# A nanobody on the helices of a DUF1844 protein

A glycine sits partway along one helix of the target, a DUF1844 domain-containing protein from a Myxococcales bacterium. It has no side chain, and a leucine of the starting nanobody lies against it.

Target sequence: MTDQSKTKKSEGSSIDFSGFVLSLAQSAAIDLGDAPHKDTGKVERDLPQAKQTIDILHLLRAKTQGNLDGDETRLLDGLLYQLQISFVEAQQLKK

Starting nanobody: DVQLQASGGGSVQAGGSLRLSCVASQNISSFFMMGWYRQVPGSQRERVALIVKRLILYAGSVEGRFTISRDNAKNSIYLQMNNLKPEDSAVYYCRASNSGDYWGQGTQVTVSS

Here is the predicted structure of the unmutated complex.
Amino acid sequence: MTDQSKTKKSEGSSIDFSGFVLSLAQSAAIDLGDAPHKDTGKVERDLPQAKQTIDILHLLRAKTQGNLDGDETRLLDGLLYQLQISFVEAQQLKK
Amino acid sequence: DVQLQASGGGSVQAGGSLRLSCVASQNISSFFMMGWYRQVPGSQRERVALIVKRLILYAGSVEGRFTISRDNAKNSIYLQMNNLKPEDSAVYYCRASNSGDYWGQGTQVTVSS
Repeated sequence: MTDQSKTKKSEGSSIDFSGFVLSLAQSAAIDLGDAPHKDTGKVERDLPQAKQTIDILHLLRAKTQGNLDGDETRLLDGLLYQLQISFVEAQQLKK
Repeated sequence: DVQLQASGGGSVQAGGSLRLSCVASQNISSFFMMGWYRQVPGSQRERVALIVKRLILYAGSVEGRFTISRDNAKNSIYLQMNNLKPEDSAVYYCRASNSGDYWGQGTQVTVSS
């Protein structure tokens, strides 16, 4: 790890992995009915879309195995766990 | 629009404690995510503590010393910081997200040896 690689990111354009997975989790939460849609301000569930986003997070976990630090690992694992609980809860509300 | 007002920063000696508060202008029960970040000049903001629904996470560097909590009746979240170290010195920002992403103005924490 060199200091030069960190100095090259001077414009604040760096995207970190934690920020990326949080944005995906927020999108899934909107589709699960845990937050309103930005465009409409309404809470509307789209469980197929939520499942797709959750599956993307699972794929990221698999592809990054062994390459995440402890904070990133706990975040991704925790988000997947919470989203799965929310998915089951949203399925029950359809009835 | 959501406004977040952070307070409680100050100067303390190493080993001391501070409690940060963040008051939201709207009902915090509607947020997917709420938390605390900190920034030293010249560095990226780093996540310190996060609440996502029932999930609570801490950065490894503060686990066991810091505790995040919330009080829905007061529309507030808190960060209790114990056993402070000089490396905890930073501007601390609260954050909250629903379909939007909102940040407080920050509160300075300075820990002297």

All structures and binding changes here are computational predictions, not measurements. Numbering runs sequentially along each chain, without an antibody scheme. Each candidate edits the nanobody and is compared with the parent sequence, the best design up to that point.

## The margins near target Q82 and K38

The R54->E variant, set against the parent sequence, is predicted to bind about equally well. In CDR2, R54 only grazes target Q82 and E89, while the glutamate forms a backbone hydrogen bond to Q82. Such loose side-chain contact may explain why reversing the charge matters little. The parent keeps R54.

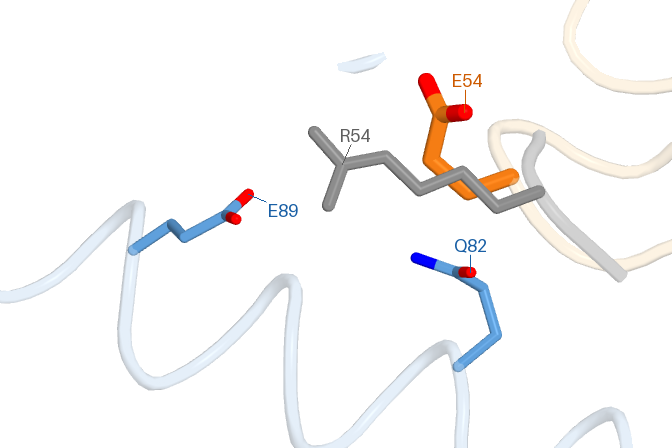
R54->E beside target Q82 and E89, with the old side chain gray, the new one orange and target residues blue. Only one of the repeated predictions is pictured each time, with dashes for its possible hydrogen bonds; the text counts only contacts that most of the models share.

The modelled effect of S30->T + L55->M + S99->L is weaker target engagement, and the candidate is dropped. In CDR1, the faint contact of position 30 moves from target D34 to P36. M55 covers target G78 and L79 as the leucine does. In CDR3, L99 adds target P36 to its K38 contact, and binder S97 gains a hydrogen bond to target Q26. These contacts do not explain the decline.

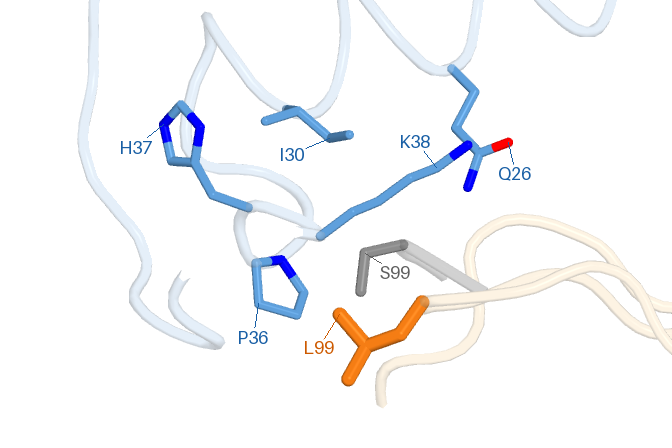
S99->L with target Q26, I30, P36, H37 and K38.

## The helix face at target A25, Q26 and A29

Relative to the parent sequence, F32->Y + L50->A + Y58->G makes the nanobody a far poorer predicted binder, with no reliable pose. In the parent, F32 of CDR1 rests on target A25, Q26 and A29, L50 meets target L22, and Y58 brushes target D71 and R74. The added hydroxyl, the shortened side chain or the flexible glycine could each be responsible.

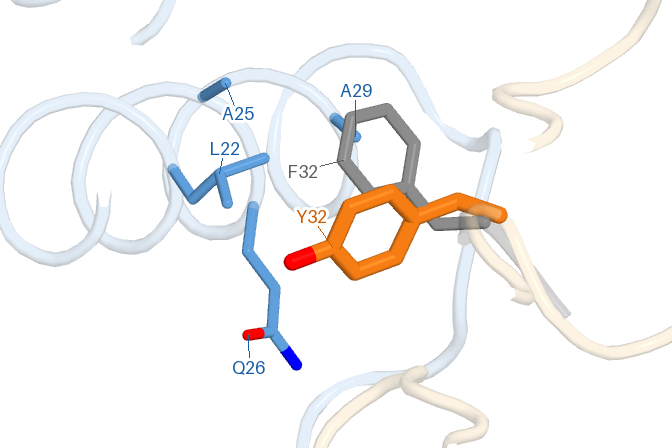
F32->Y, laid onto the parent's pose, with target L22, A25, Q26 and A29.

F32->M alone is predicted to render the binder much less potent, again without a dependable pose. The small target side chains A25 and A29 plausibly leave a shallow surface that suits a flat, rigid ring better than a flexible chain. The parent is unchanged.

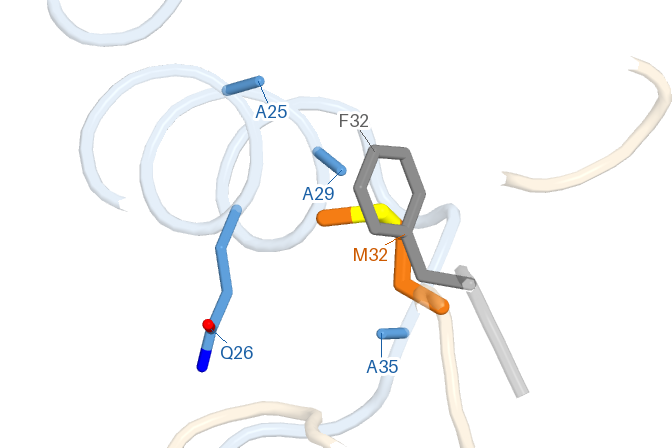
F32->M with target A25, Q26, A29 and A35.

## CDR2, from target D71 to D34

If A59->N is made, predicted binding is comparable. The asparagine turns a glancing contact with target D71 into a hydrogen bond, and binder K53 gains a salt bridge to target E89. These polar bonds may only just repay the cost of displacing water. A59 stays.

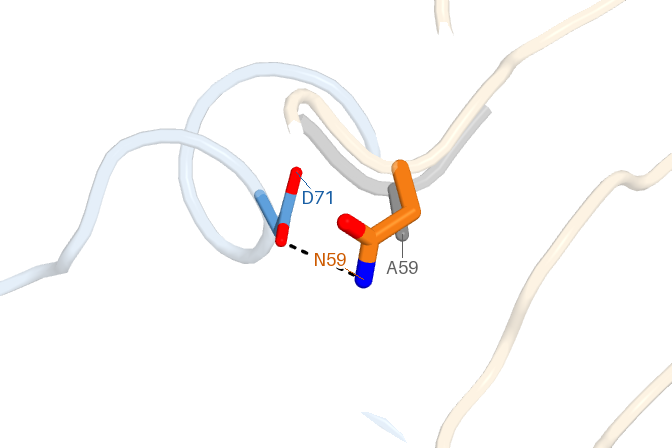
A59->N beside target D71.

For the modelled complex, L57->M is an affinity-reducing change and is not kept. Methionine lies against target R74 and L75 as leucine does, but framework residue R47 loses its contact with target L75 and its hydrogen bond to the target D71 backbone. A more flexible side chain may hold this end of the interface less firmly.

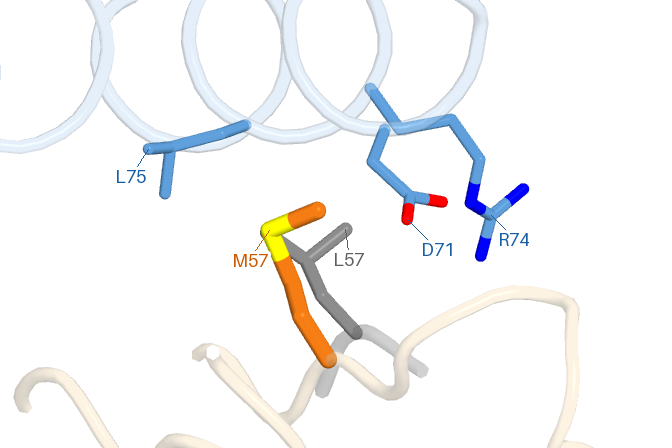
L57->M with target D71, R74 and L75.

The K53->L variant is a stronger predicted binder and becomes the parent sequence. Lysine forms a salt bridge with target D34 and leans on Q82, whereas leucine simply rests against D34. Binder S97 gains a hydrogen bond to target Q26, while binder R47 and L57 lose contact with target L75 and R74, respectively. The salt bridge is dispensable, perhaps because leucine fills the space without a charge to strip of water.

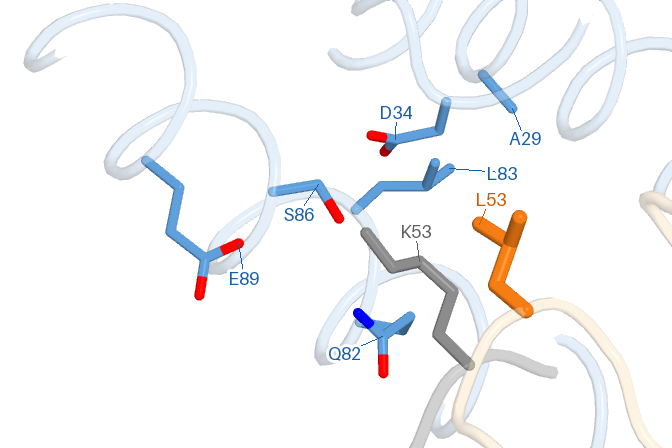
K53->L among target A29, D34, Q82, L83, S86 and E89.

## The adjoining helices and the target's D34–K38 loop

The computed effect of F32->T is a steep fall in engagement, and no trustworthy pose emerges. Small, polar threonine probably cannot replace the ring across target A25, Q26 and A29. F32 remains.

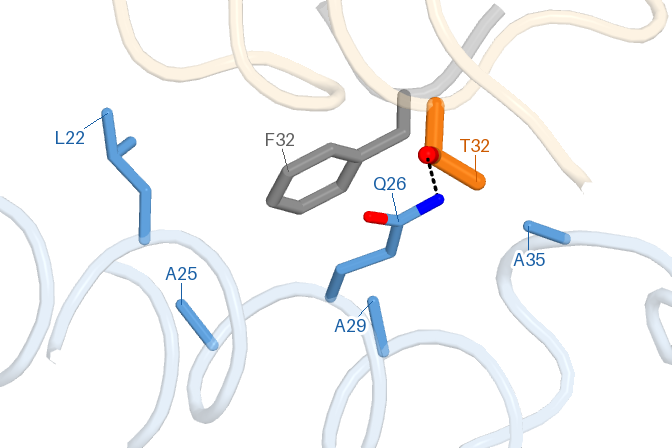
F32->T with target L22, A25, Q26, A29 and A35.

Relative to the parent sequence, L53->V + Y58->M + A59->I yields a much poorer predicted binder that cannot be placed with confidence. Valine may be too short to reach target D34 as L53 does. Binder positions 58 and 59 only skim target D71 and R74 in the parent, but their edits could also disturb CDR2, so the cause is unresolved.

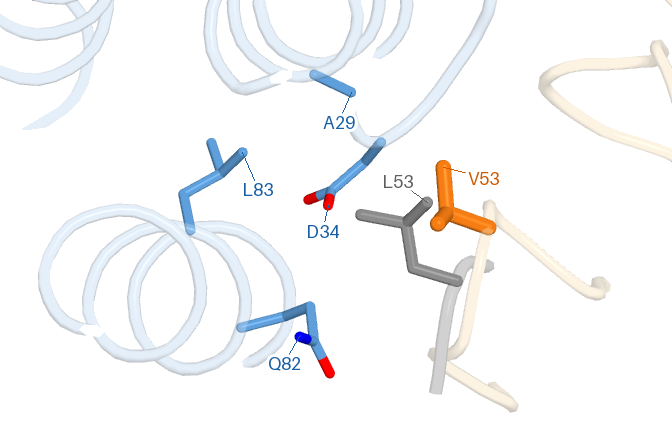
L53->V with target A29, D34, Q82 and L83.

S30->V + F32->L + S99->G is expected to leave the binder far less potent, with its position on the target uncertain. In the parent, S30 lightly touches target D34 and P36, and S99 lies against target K38. Losing the F32 ring from target A25, Q26 and A29 fits the earlier results, although this candidate does not isolate it.

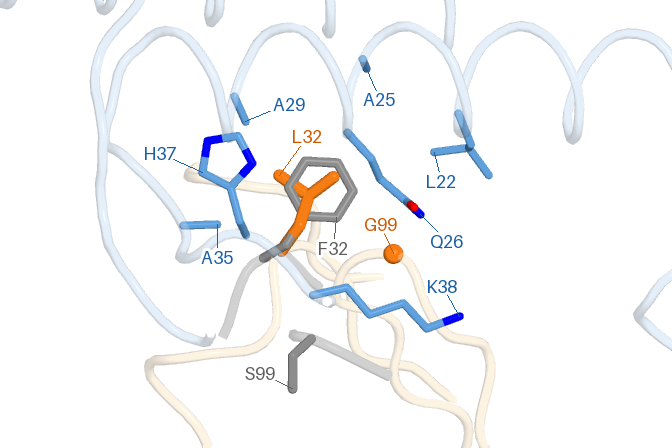
F32->L and S99->G with target L22, A25, Q26, A29, A35, H37 and K38.

If S30->N + Y58->V + S99->D is made, predicted binding is better, and all three edits enter the parent sequence. N30 still only brushes target D34 and P36, and V58 does the same at target D71 and R74. D99 trades the serine's closer contact with target K38 for a light touch on H37 and K38, where a negative charge may be welcome. Elsewhere, binder V52 now meets target L22, binder L57 regains target R74, and binder N98 reaches target P36. The benefit may be indirect, and no single edit can claim it.

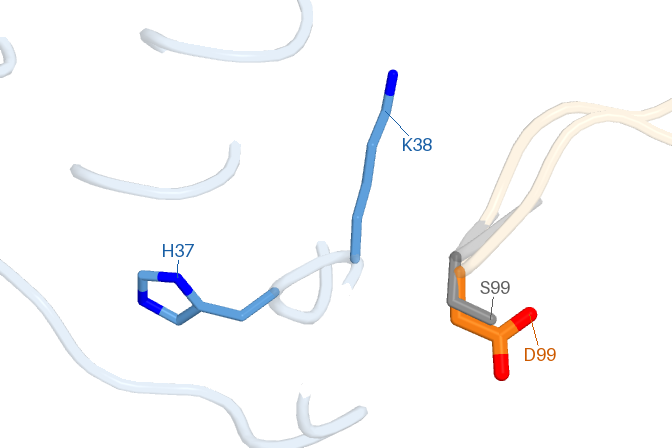
S99->D near target H37 and K38.

## The helix faces at target Q82, Q26 and L75

For the modelled complex, R54->F is a strongly affinity-reducing change and is discarded. Arginine grazes target Q82 and S86, while phenylalanine presses against Q82. That closer contact does not explain the loss. Since glutamate is tolerated here, this polar margin may want a side chain that stays comfortably hydrated.

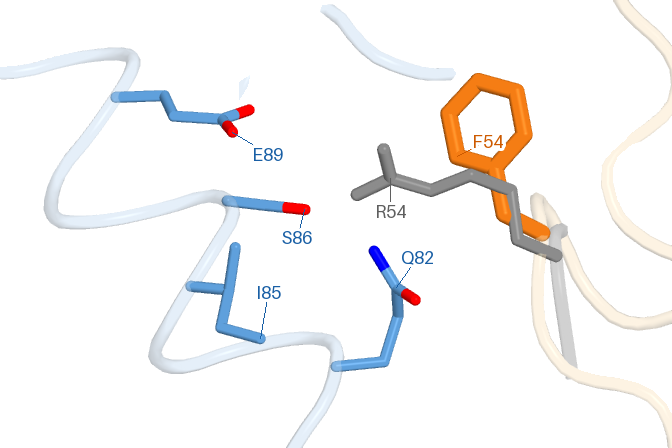
R54->F with target Q82, I85, S86 and E89.

The F32->W variant is a weaker predicted binder than the parent sequence, which stands. Tryptophan keeps target Q26 but leaves A25 and A29 for A35. Binder D99 gains contact with target P36, but binder V52 loses target L22, and binder N98 loses both P36 and its backbone hydrogen bond to Q26. The larger ring seems to preserve a pose while fitting the helix less well.

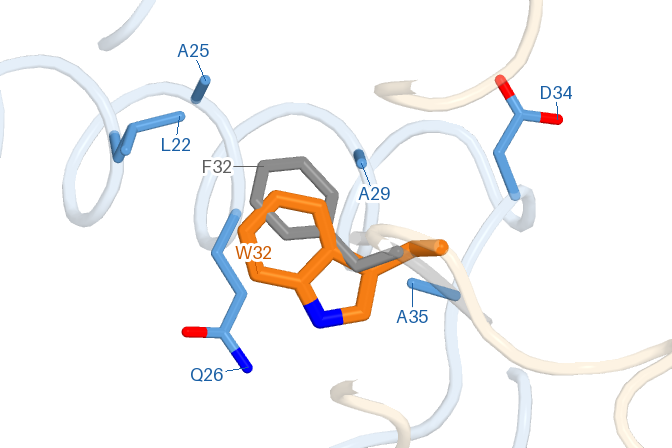
F32->W with target L22, A25, Q26, A29, D34 and A35.

The modelled effect of L57->F is improved engagement, and the edit joins the parent sequence. Leucine lies on target R74 and L75, whereas phenylalanine spans D71 and L75, and binder V58 gains a backbone hydrogen bond to target R74. Given the methionine result, a broad, rigid surface probably matters here beyond hydrophobicity alone.

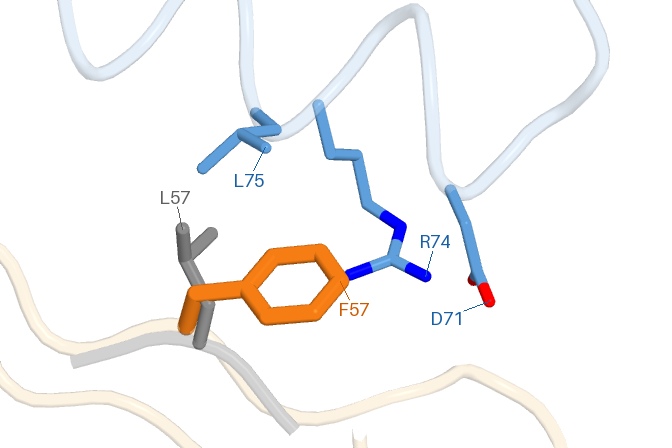
L57->F with target D71, R74 and L75.

Relative to the parent sequence, F32->S + L53->Y + D101->L gives a far poorer predicted binder, and the pose shifts. S32 hydrogen-bonds to target Q26. Y53 leaves target D34 and Q82 for the A25, Q26 and A29 surface that F32 normally covers, and bonds to the Q26 backbone. Binder N98 loses its own bond to Q26, and position 101 in CDR3 makes no lasting contact in either form. A ring supplied from CDR2 apparently does not rescue this combination, which is set aside.

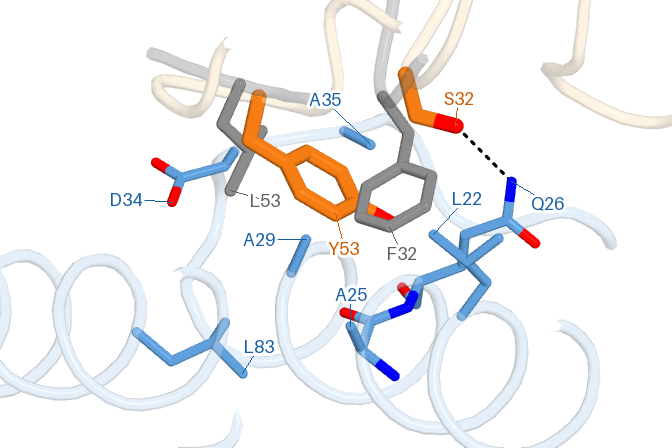
L53->Y and F32->S with target L22, A25, Q26, A29, D34, A35 and L83.

L53->N + L55->G + F57->Q is predicted to render the binder much less potent and is not adopted. N53 hydrogen-bonds to target D34 in place of leucine's packing against D34 and Q82. G55 gives up target G78 and L79 and only grazes Q82, while Q57 keeps target L75 but loses D71. Binder N30 settles against target P36. Binder R47 exchanges its salt bridge to target D16 and its packing against S18 for hydrogen bonds to S18 and the D71 backbone. The new polar bonds probably cannot replace so much nonpolar surface, though each edit's share is unknown.

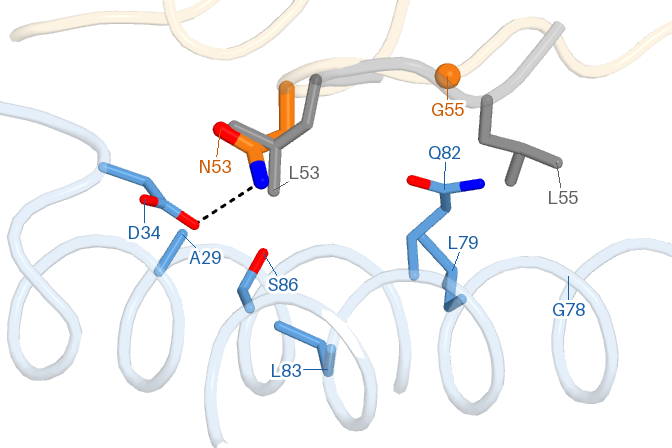
L53->N and L55->G with target A29, D34, G78, L79, Q82, L83 and S86.

## The assembled interface

The best design carries S30->N + K53->L + L57->F + Y58->V + S99->D. It is predicted to bind far better than the starting nanobody, with a confidently modelled interface.

Final nanobody: DVQLQASGGGSVQAGGSLRLSCVASQNISNFFMMGWYRQVPGSQRERVALIVLRLIFVAGSVEGRFTISRDNAKNSIYLQMNNLKPEDSAVYYCRASNDGDYWGQGTQVTVSS

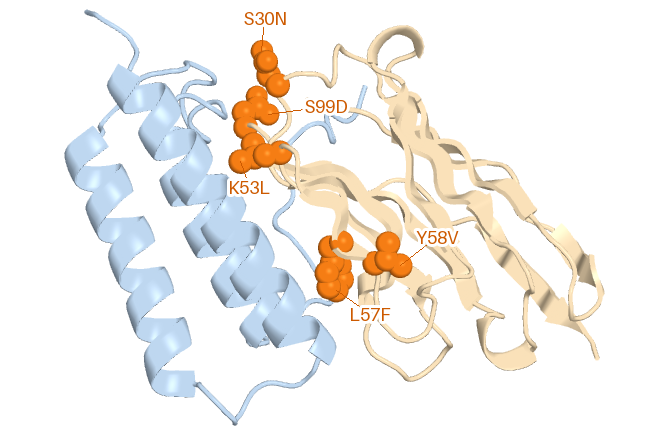
The final complex, with the target pale blue, the binder pale orange and side chains that differ from the start as orange spheres.

The predictions favor well-fitted nonpolar side chains across the target's helices. Target A25, Q26 and A29 want phenylalanine at binder position 32, where methionine and threonine are very costly and tryptophan is also worse. Binder M33, L50 and V52 surround target L22, and binder L55 covers target G78 and L79, although these positions are not tested singly. Leucine is favored over lysine at binder position 53, beside target D34 and Q82, and phenylalanine over leucine or methionine at position 57, against target D71 and L75.

Polar contacts frame this core. Binder R47 and R54 form salt bridges with target D16 and E89, and the backbones of binder V58, G60 and N98 bond to target R74, D71 and Q26, respectively. The predictions favor keeping binder position 54 charged and retaining N30, V58 and D99 as a set. They argue against replacing F32, placing phenylalanine at 54, or trading the nonpolar face of CDR2 for extra hydrogen bonds.